# A Helical Minibinder Against a Leptospirillum Transposase

The surface covered by this binder belongs to a probable transposase from Leptospirillum sp. Group II. It combines hydrophobic side chains on several helices, loops with exposed backbone, and a pair of helical glutamates. The 67-residue binder meets it with two helices.

Target sequence: MNPRDFKELRRSTQDLTPQQRHILAEDLQDATQTENPVLAQIDRAFSEHPRCPHCQDEHVAKWGRVKGLQRYRCEACRRQFTPLTNTPLSGLRKREKWGAYLEAMEDGLSVRKAAQRIGVNHKTTFLWRHRFS

Starting binder sequence: QFFSSSSSEDVRLFLRIARLFSFQARREAKKGKSKKRQKKVEYYRYMAEITLDLAEERARREAEARQ

Co-folded model of the target and the binder:
């Protein structure tokens, strides 16, 4: 869509009813990758019995969200965390590529061969290797 | 929707993640027995368990769907 048509579309959304805005918001969420399905599944499983990665206490409170994950604060040690804190996956970008990279590591591929298989720059696979080694 | 043919890929992905966390737990345990290190080992084992449970739940749903 060209910029002029997009600007006109944005202007039109101001005339929507609350119900129409809700429907449109749901459609846009479905059309985008603002939610990583892997992260969402980890998030749900972790939330059933959350545990602090720092002290293992189970008395934790939800404390906002960060980068597609539920953030928590531990009531015992008062530190903040996500399900992936203190793991090699914490903060790792290109999450949609994790499966391909983990497979390449298990197959013993070099940084450059892994990058070729996955379709990313070999600098990216070099950083991932550092995280998982 | 978003989830076309991803279910078998999800099972394999969660199995690989569970193996990653299991590997990290074993590697951390070999480094020593301090209380801080032991807590890290326990967390990796916990994370391996929840990701393995995700993989098993997904595989069970796929098996049921084929019947």
């Amino acid at each position: 869509m060209n910029p002029r048509d997009f600007k006109e579309l944005r202007r039109s959304t101001q005339d929507l009813t609350p119900q129409q805005r809700h429907i449109l918001a749901e459609d846009l969420q479905d059309a985008t990758q603002t939610e990583n399905p892997v992260l969402a599944q980890i998030d749900r499983a972790f939330s059933e019995h959350p545990r602090c990665p720092h002290c293992q206490d189970e008395h934790v409170a939800k404390w906002g969200r960060v980068k597609g994950l539920q953030r928590y604060r531990c009531e015992a040690c008062r530190r903040q965390f996500t399900p992936l804190t203190n793991t090699p996956l914490s903060g790792l970008r290109k999450r949609e590529k994790w499966g391909a990279y983990l497979e390449a590591m298990e197959d013993g591929l070099s940084v450059r061969k892994a990058a070729q298989r996955i379709g990313v720059n070999h600098k990216t696979t070099f950083l991932w290797r550092h995280r998982f080694s | 929707q978003f989830f076309s043919s991803s279910s078998s890929e999800d099972v394999r992905l969660f199995l690989r993640i569970a193996r990653l966390f299991s590997f990290q737990a074993r590697r951390e345990a070999k480094k020593g027995k301090s209380k801080k290190r032991q807590k890290k080992v326990e967390y990796y084992r916990y994370m391996a368990e929840i990701t393995l449970d995700l993989a098993e739940e997904r595989a069970r749903r796929e098996a049921e769907a084929r019947q």

Each mutant makes one change to the working design, the best binder so far. All structures and outcomes come from a predictive model and its scoring of the interface, and none has been confirmed by experiment.

## The acidic patch and the loop around target Thr87

R19Q replaces Arg19 on the binder's first helix, where it forms a salt bridge with target Glu106. The mutant is inferior by the score. Gln19 finds no lasting partner on the target, suggesting that a neutral polar group cannot stand in for the charge pair.

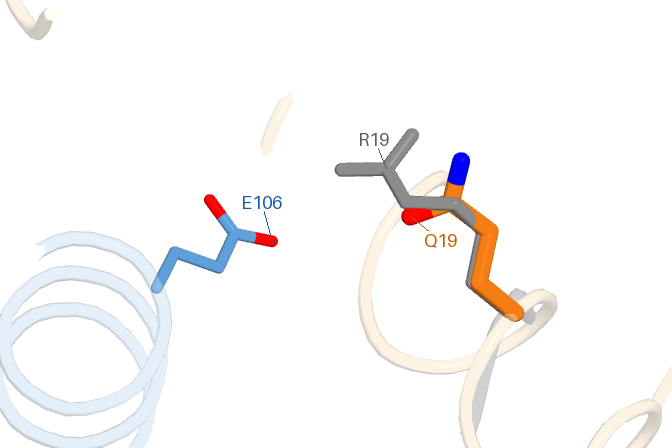
R19Q beside target Glu106, with the old side chain gray, the new one orange and the target blue. In every panel, a dashed line is a polar contact in that particular model; the discussion ignores those that don't recur across predictions.

Nearby, binder Phe21 rests against target Thr87 and Leu89, and F21L trades its ring for a branched hydrocarbon. By the score, the result is far inferior, and the model cannot place the binder with confidence. Hydrophobicity alone seems insufficient, perhaps because this loop needs the breadth of a ring.

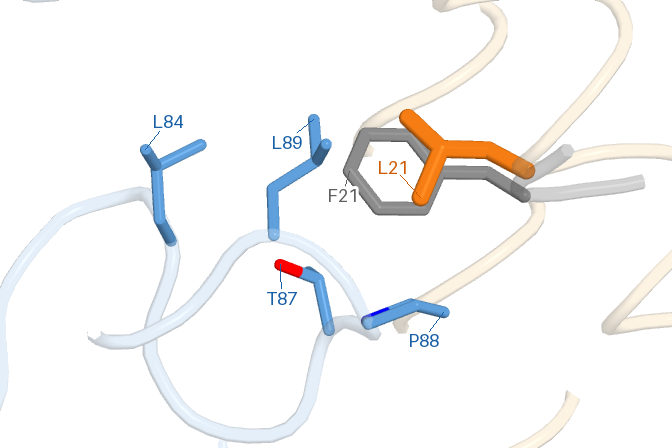
F21L with target Leu84, Thr87, Pro88 and Leu89.

E42D shortens Glu42 on the binder's second helix, a residue that only grazes target Arg51 and Gln56. The score is essentially unchanged, and glutamate stays. Asp42 still brushes Arg51, while binder Tyr44 loses its packing against target Thr87. This peripheral position apparently accepts either acid.

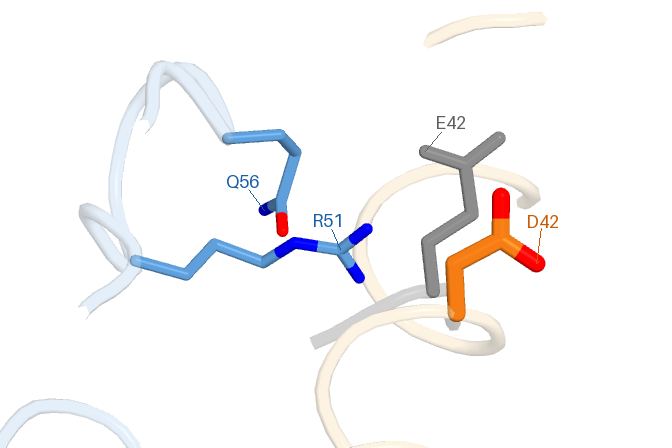
E42D with target Arg51 and Gln56.

Binder Tyr44 lies against target Thr87 and hydrogen-bonds to the backbone of Asn86. Y44E, which puts a carboxylate there, is greatly inferior by the score. No reliable arrangement emerges. Glutamate has neither the ring nor the donor hydroxyl, and either loss could matter.

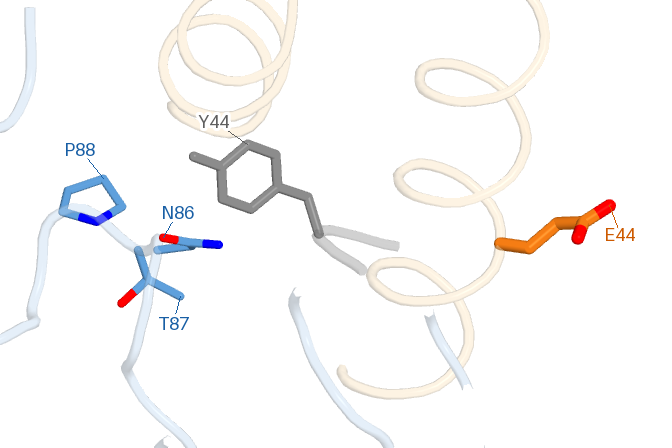
Y44E with target Asn86, Thr87 and Pro88.

M47E introduces a charge one turn further along, where binder Met47 touches target Phe46. The score ranks this mutant far inferior, and its placement is uncertain. A likely cause is the cost of stripping water from a carboxylate beside a nonpolar ring.

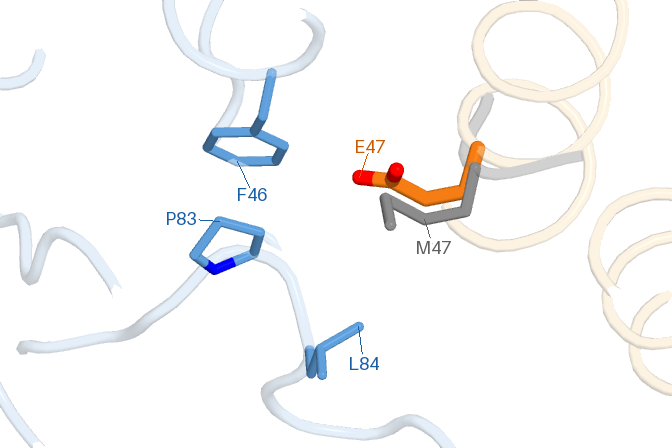
M47E with target Phe46, Pro83 and Leu84.

F21G removes the side chain with which binder Phe21 covers target Thr87 and Leu89. The mutant proves far inferior by the score, with no dependable model of the complex. Glycine may loosen the helix, but the similar result with leucine points to the missing ring as a shared cause.

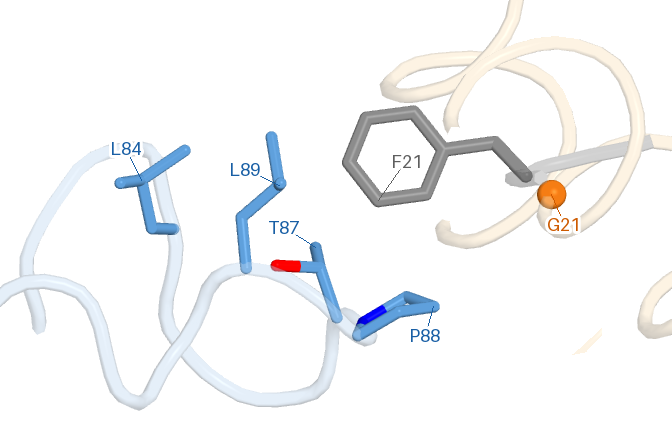
F21G with target Leu84, Thr87, Pro88 and Leu89.

In R19F, an aromatic ring replaces the binder arginine that pairs with target Glu106. This is much inferior by the score, and the binder's position becomes doubtful. Like glutamine, phenylalanine gives up the salt bridge. Setting a nonpolar group beside the acid may account for the larger penalty.

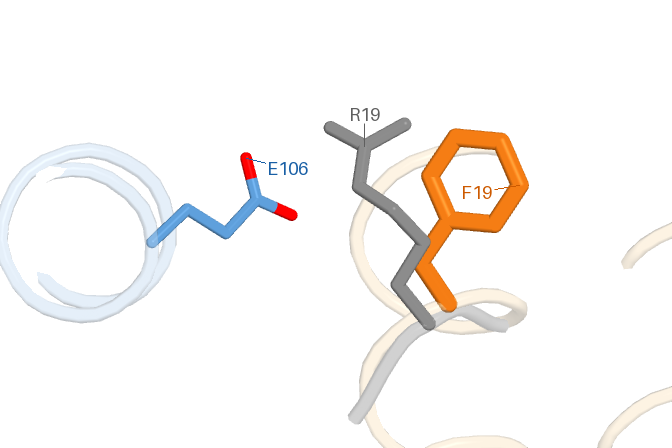
R19F with target Glu106.

## Around target Phe46 and the cysteine-bearing loop

I50L moves the side-chain branch of Ile50, which sits on the binder's second helix against target Phe46. The mutant is superior by the score and becomes the working design. Leu50 reaches both Ala45 and Phe46 of the target. Elsewhere, binder Arg27 gains contact with target Ser133 and a hydrogen bond to the backbone of Phe132. Leucine's shape probably fits this patch better, and its preference for helices may also help.

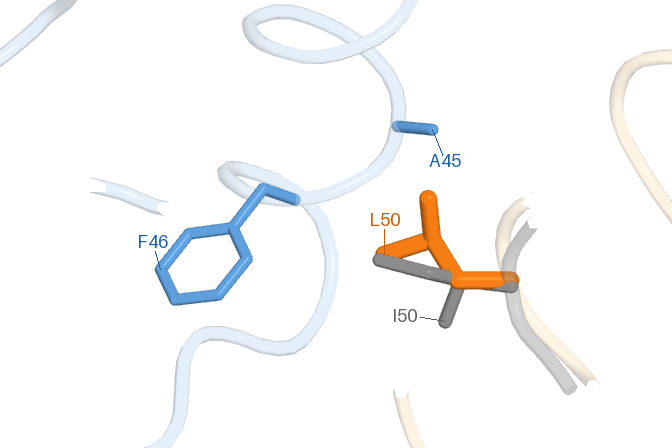
I50L with target Ala45 and Phe46.

Binder Tyr43 nestles among target Phe46, Cys52, Pro53 and Gln56 and hydrogen-bonds to the backbone of Pro83. Y43L substitutes a shorter, wholly nonpolar side chain. It is far inferior by the score, yielding no trustworthy pose. Leucine cannot make that bond and probably underfills the site.

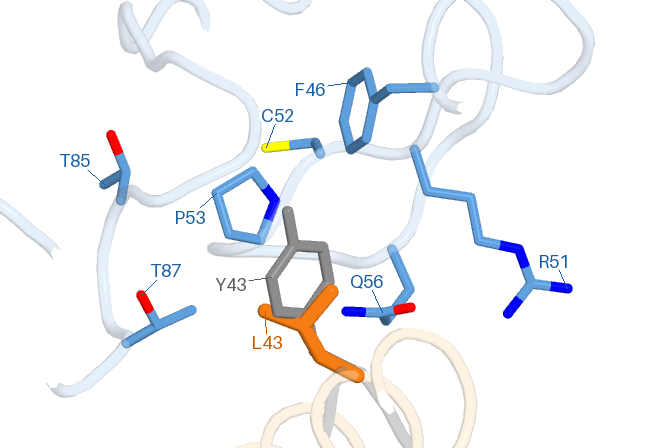
Y43L with target residues including Phe46, Cys52, Pro53 and Gln56.

K39N alters binder Lys39, which touches target Cys55 and Gln56, hydrogen-bonds to the Cys55 backbone, and bonds to Gln56 through its own backbone. The score rates the mutant superior, so K39N joins I50L in the working design. Asn39 keeps both neighbours and the Gln56 bond, adds contact with target His54, and bonds to that residue's backbone in place of Cys55's. A short amide plausibly suits this loop edge. More distant changes may contribute too: binder Arg16 and Phe23 gain packing against target Glu106 and Ser133, respectively, although binder Leu13 leaves target Trp98 and binder Arg27 loses its bond to target Phe132.

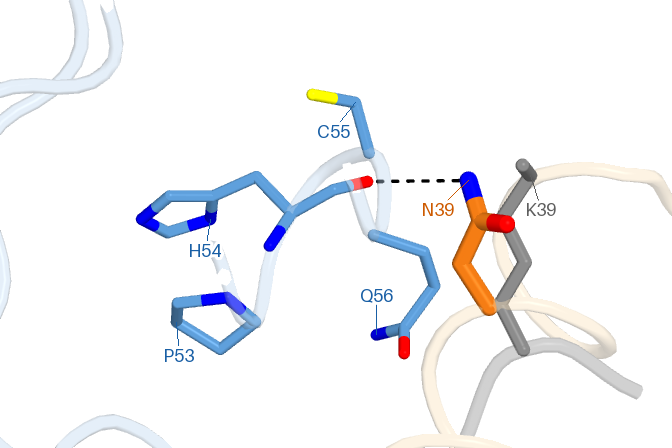
K39N with target Pro53, His54, Cys55 and Gln56.

## The target's C-terminal end and the pocket at Pro83

L20Y enlarges Leu20, which lies on the binder's first helix against target Pro88 and Phe132. The outcome is inferior by the score. Tyr20 merely skims both partners, binder Phe21 loses target Leu89, and binder Phe23 loses target Ser133. The bigger ring appears to disturb the seating of its neighbours.

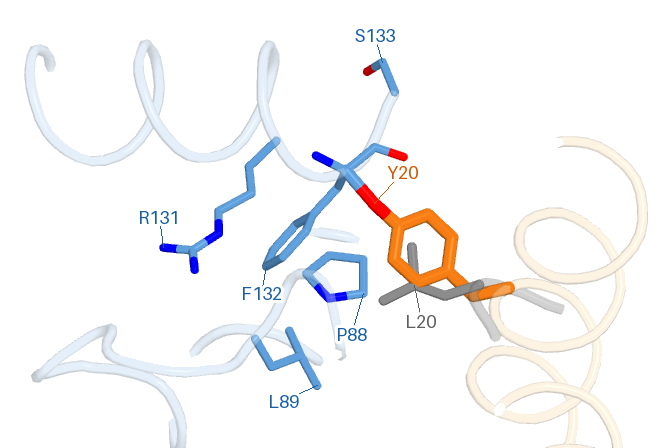
L20Y with target Pro88, Leu89, Arg131, Phe132 and Ser133.

Binder Tyr43 now touches target Arg51 as well as Phe46, Cys52, Pro53 and Gln56, and retains its bond to the Pro83 backbone. Y43W gives it a double ring and is inferior by the score. Trp43 exchanges target Gln56 for packing against Pro83 and Thr87, and its hydrogen bond moves to the Thr85 backbone. Binder Phe23, Asn39 and Met47 lose packing against target Ser133, Gln56 and Pro83, respectively. The indole seems to fit at the expense of other contacts.

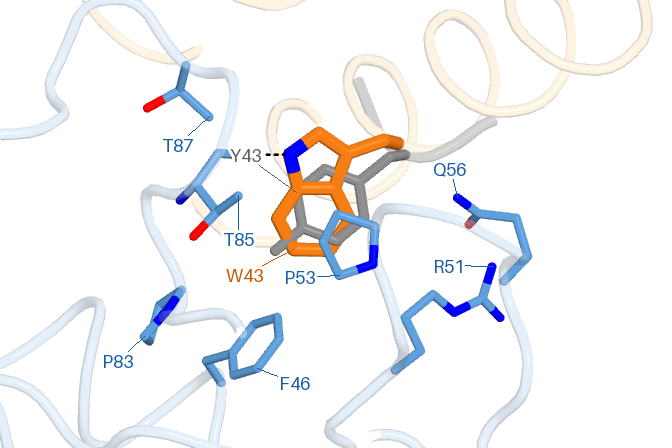
Y43W with target residues including Phe46, Pro83, Thr85 and Thr87.

Y43F keeps the binder's ring at this pocket and removes the hydroxyl that bonds to target Pro83. By the score it is far inferior, and the model settles on no clear pose. Tyrosine and tryptophan can both donate a side-chain hydrogen bond, whereas phenylalanine and leucine cannot. The series therefore suggests that the pocket needs a donor, best presented on a ring of tyrosine's size.

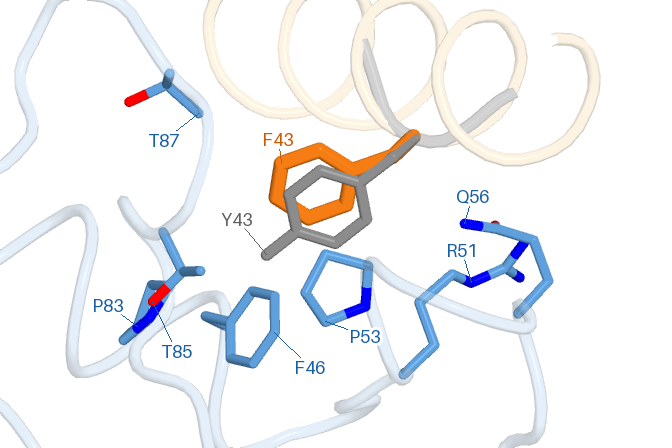
Y43F with target residues including Phe46, Pro53, Gln56 and Pro83.

M47V places a short, branched side chain where binder Met47 spans target Phe46 and Pro83. The mutant is greatly inferior by the score and cannot be positioned reliably. Since both valine and glutamate fare badly, the site probably calls for reach as well as nonpolar character.

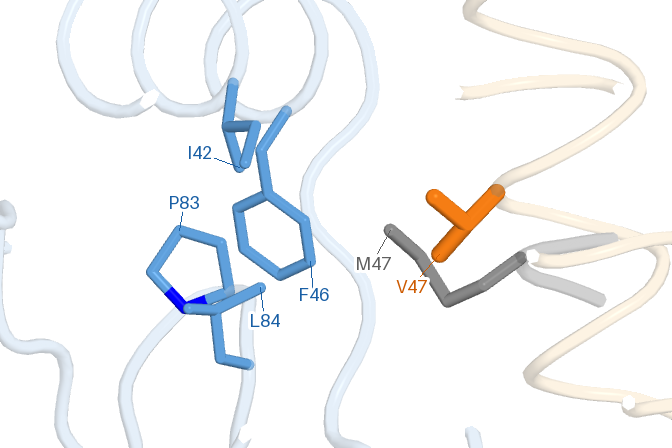
M47V with target Ile42, Phe46, Pro83 and Leu84.

## The rim and the helix bearing target Val38

R12K swaps one positive residue for another at binder Arg12, which has no persistent contact with the target. The two designs are about level by the score, and arginine is retained. Lys12 is equally unengaged, as expected for a position outside the interface.

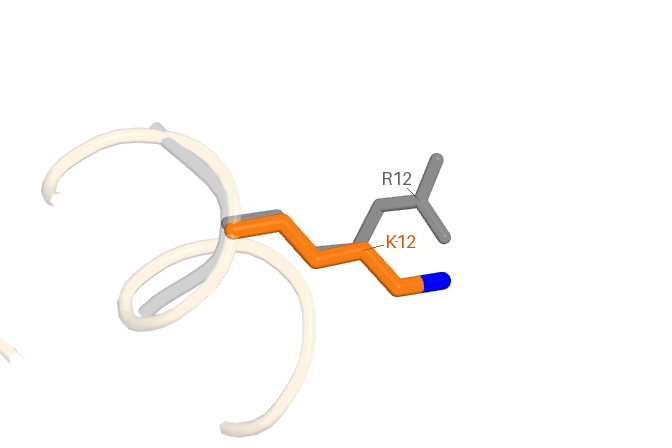
R12K, with no target residue near enough to be drawn.

Binder Arg27, on the first helix, now hydrogen-bonds to the backbone of target Ser133, and R27W makes it aromatic. The score marks the mutant as inferior. Trp27 leans on target His130, binder Leu20 trades target Phe132 for Leu89, and binder Arg16 loses packing against target Glu103. The new ring contact apparently fails to repay the lost bond and these shifts.

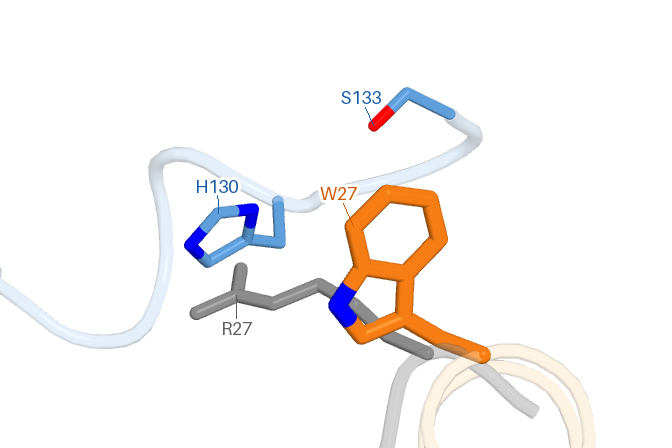
R27W with target His130 and Ser133.

L50E puts an acid in place of binder Leu50, which at this stage touches target Ile42, Ala45 and Phe46. It is far inferior by the score, and no convincing complex is predicted. The patch accommodates isoleucine and leucine, but presumably offers nothing to stabilize a buried charge.

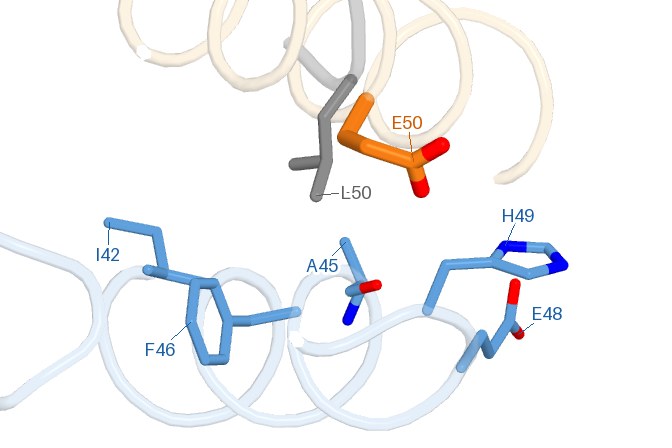
L50E with target Ile42, Ala45, Phe46, Glu48 and His49.

E42V removes the charge of binder Glu42, which now rests against target Gln56. This mutant comes out inferior by the score. Val42 keeps that contact, while distant binder Phe23 loses target Ser133. The local contacts do not explain the result, though the earlier tolerance of aspartate hints that an acid is useful near target Arg51.

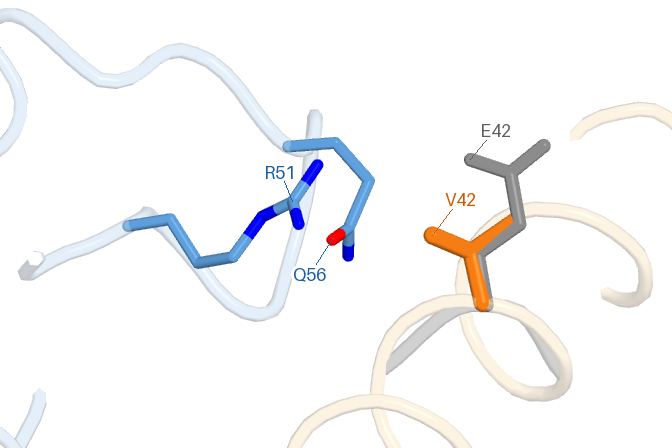
E42V with target Arg51 and Gln56.

On the first helix, binder Phe14 covers target Val38 and Gln41, and F14S makes it small and polar. The result is much inferior by the score. Ser14 hardly reaches Gln41, and binder Ile17, Leu20 and Asn39 lose packing against target Trp98, Pro88 and His54, respectively. Such widespread losses suggest that the ring helps seat both binder helices.

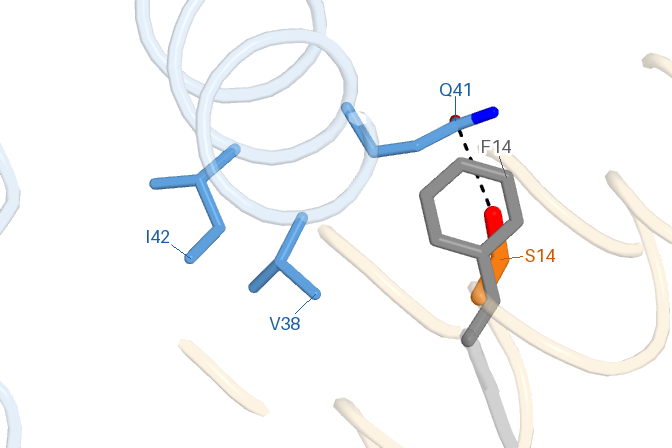
F14S with target Val38, Gln41 and Ile42.

## The interface as a whole

The best design is I50L/K39N. It is far superior to the starting binder by the score, and its interface is predicted with confidence.

Final binder sequence: QFFSSSSSEDVRLFLRIARLFSFQARREAKKGKSKKRQNKVEYYRYMAELTLDLAEERARREAEARQ

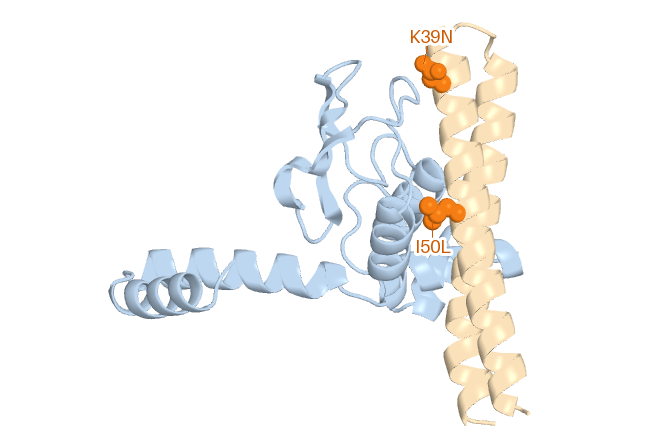
The final complex, with the target pale blue, the binder pale orange and the side chains changed by I50L/K39N as orange spheres.

On the binder's first helix, the predictions favor phenylalanine at position 14, against target Val38 and Gln41, and at 21, against the loop from Thr87 to Leu89. They prefer leucine to bulkier tyrosine at 20. Arginine suits position 19, where it pairs with target Glu106, and position 27, where it reaches the Ser133 backbone.

On the second helix, they favor long, nonpolar Met47 and Leu50 around target Phe46, together with side chains that hydrogen-bond to the target's loop backbone: binder Asn39 to His54, Tyr43 to Pro83 and Tyr44 to Asn86. Binder positions 12 and 42 tolerate the charge-preserving swaps tried.

For predicted binding, the changes to avoid are acids at binder positions 44, 47 and 50, smaller side chains at 14, 21 and 47, extra bulk at 20 and 43, loss of the donor at 43, and uncharged replacements like those tried at 19, 27 and 42. As modelled, this target wants closely fitted hydrophobic packing, with polar groups placed to meet its exposed backbone and acidic patch.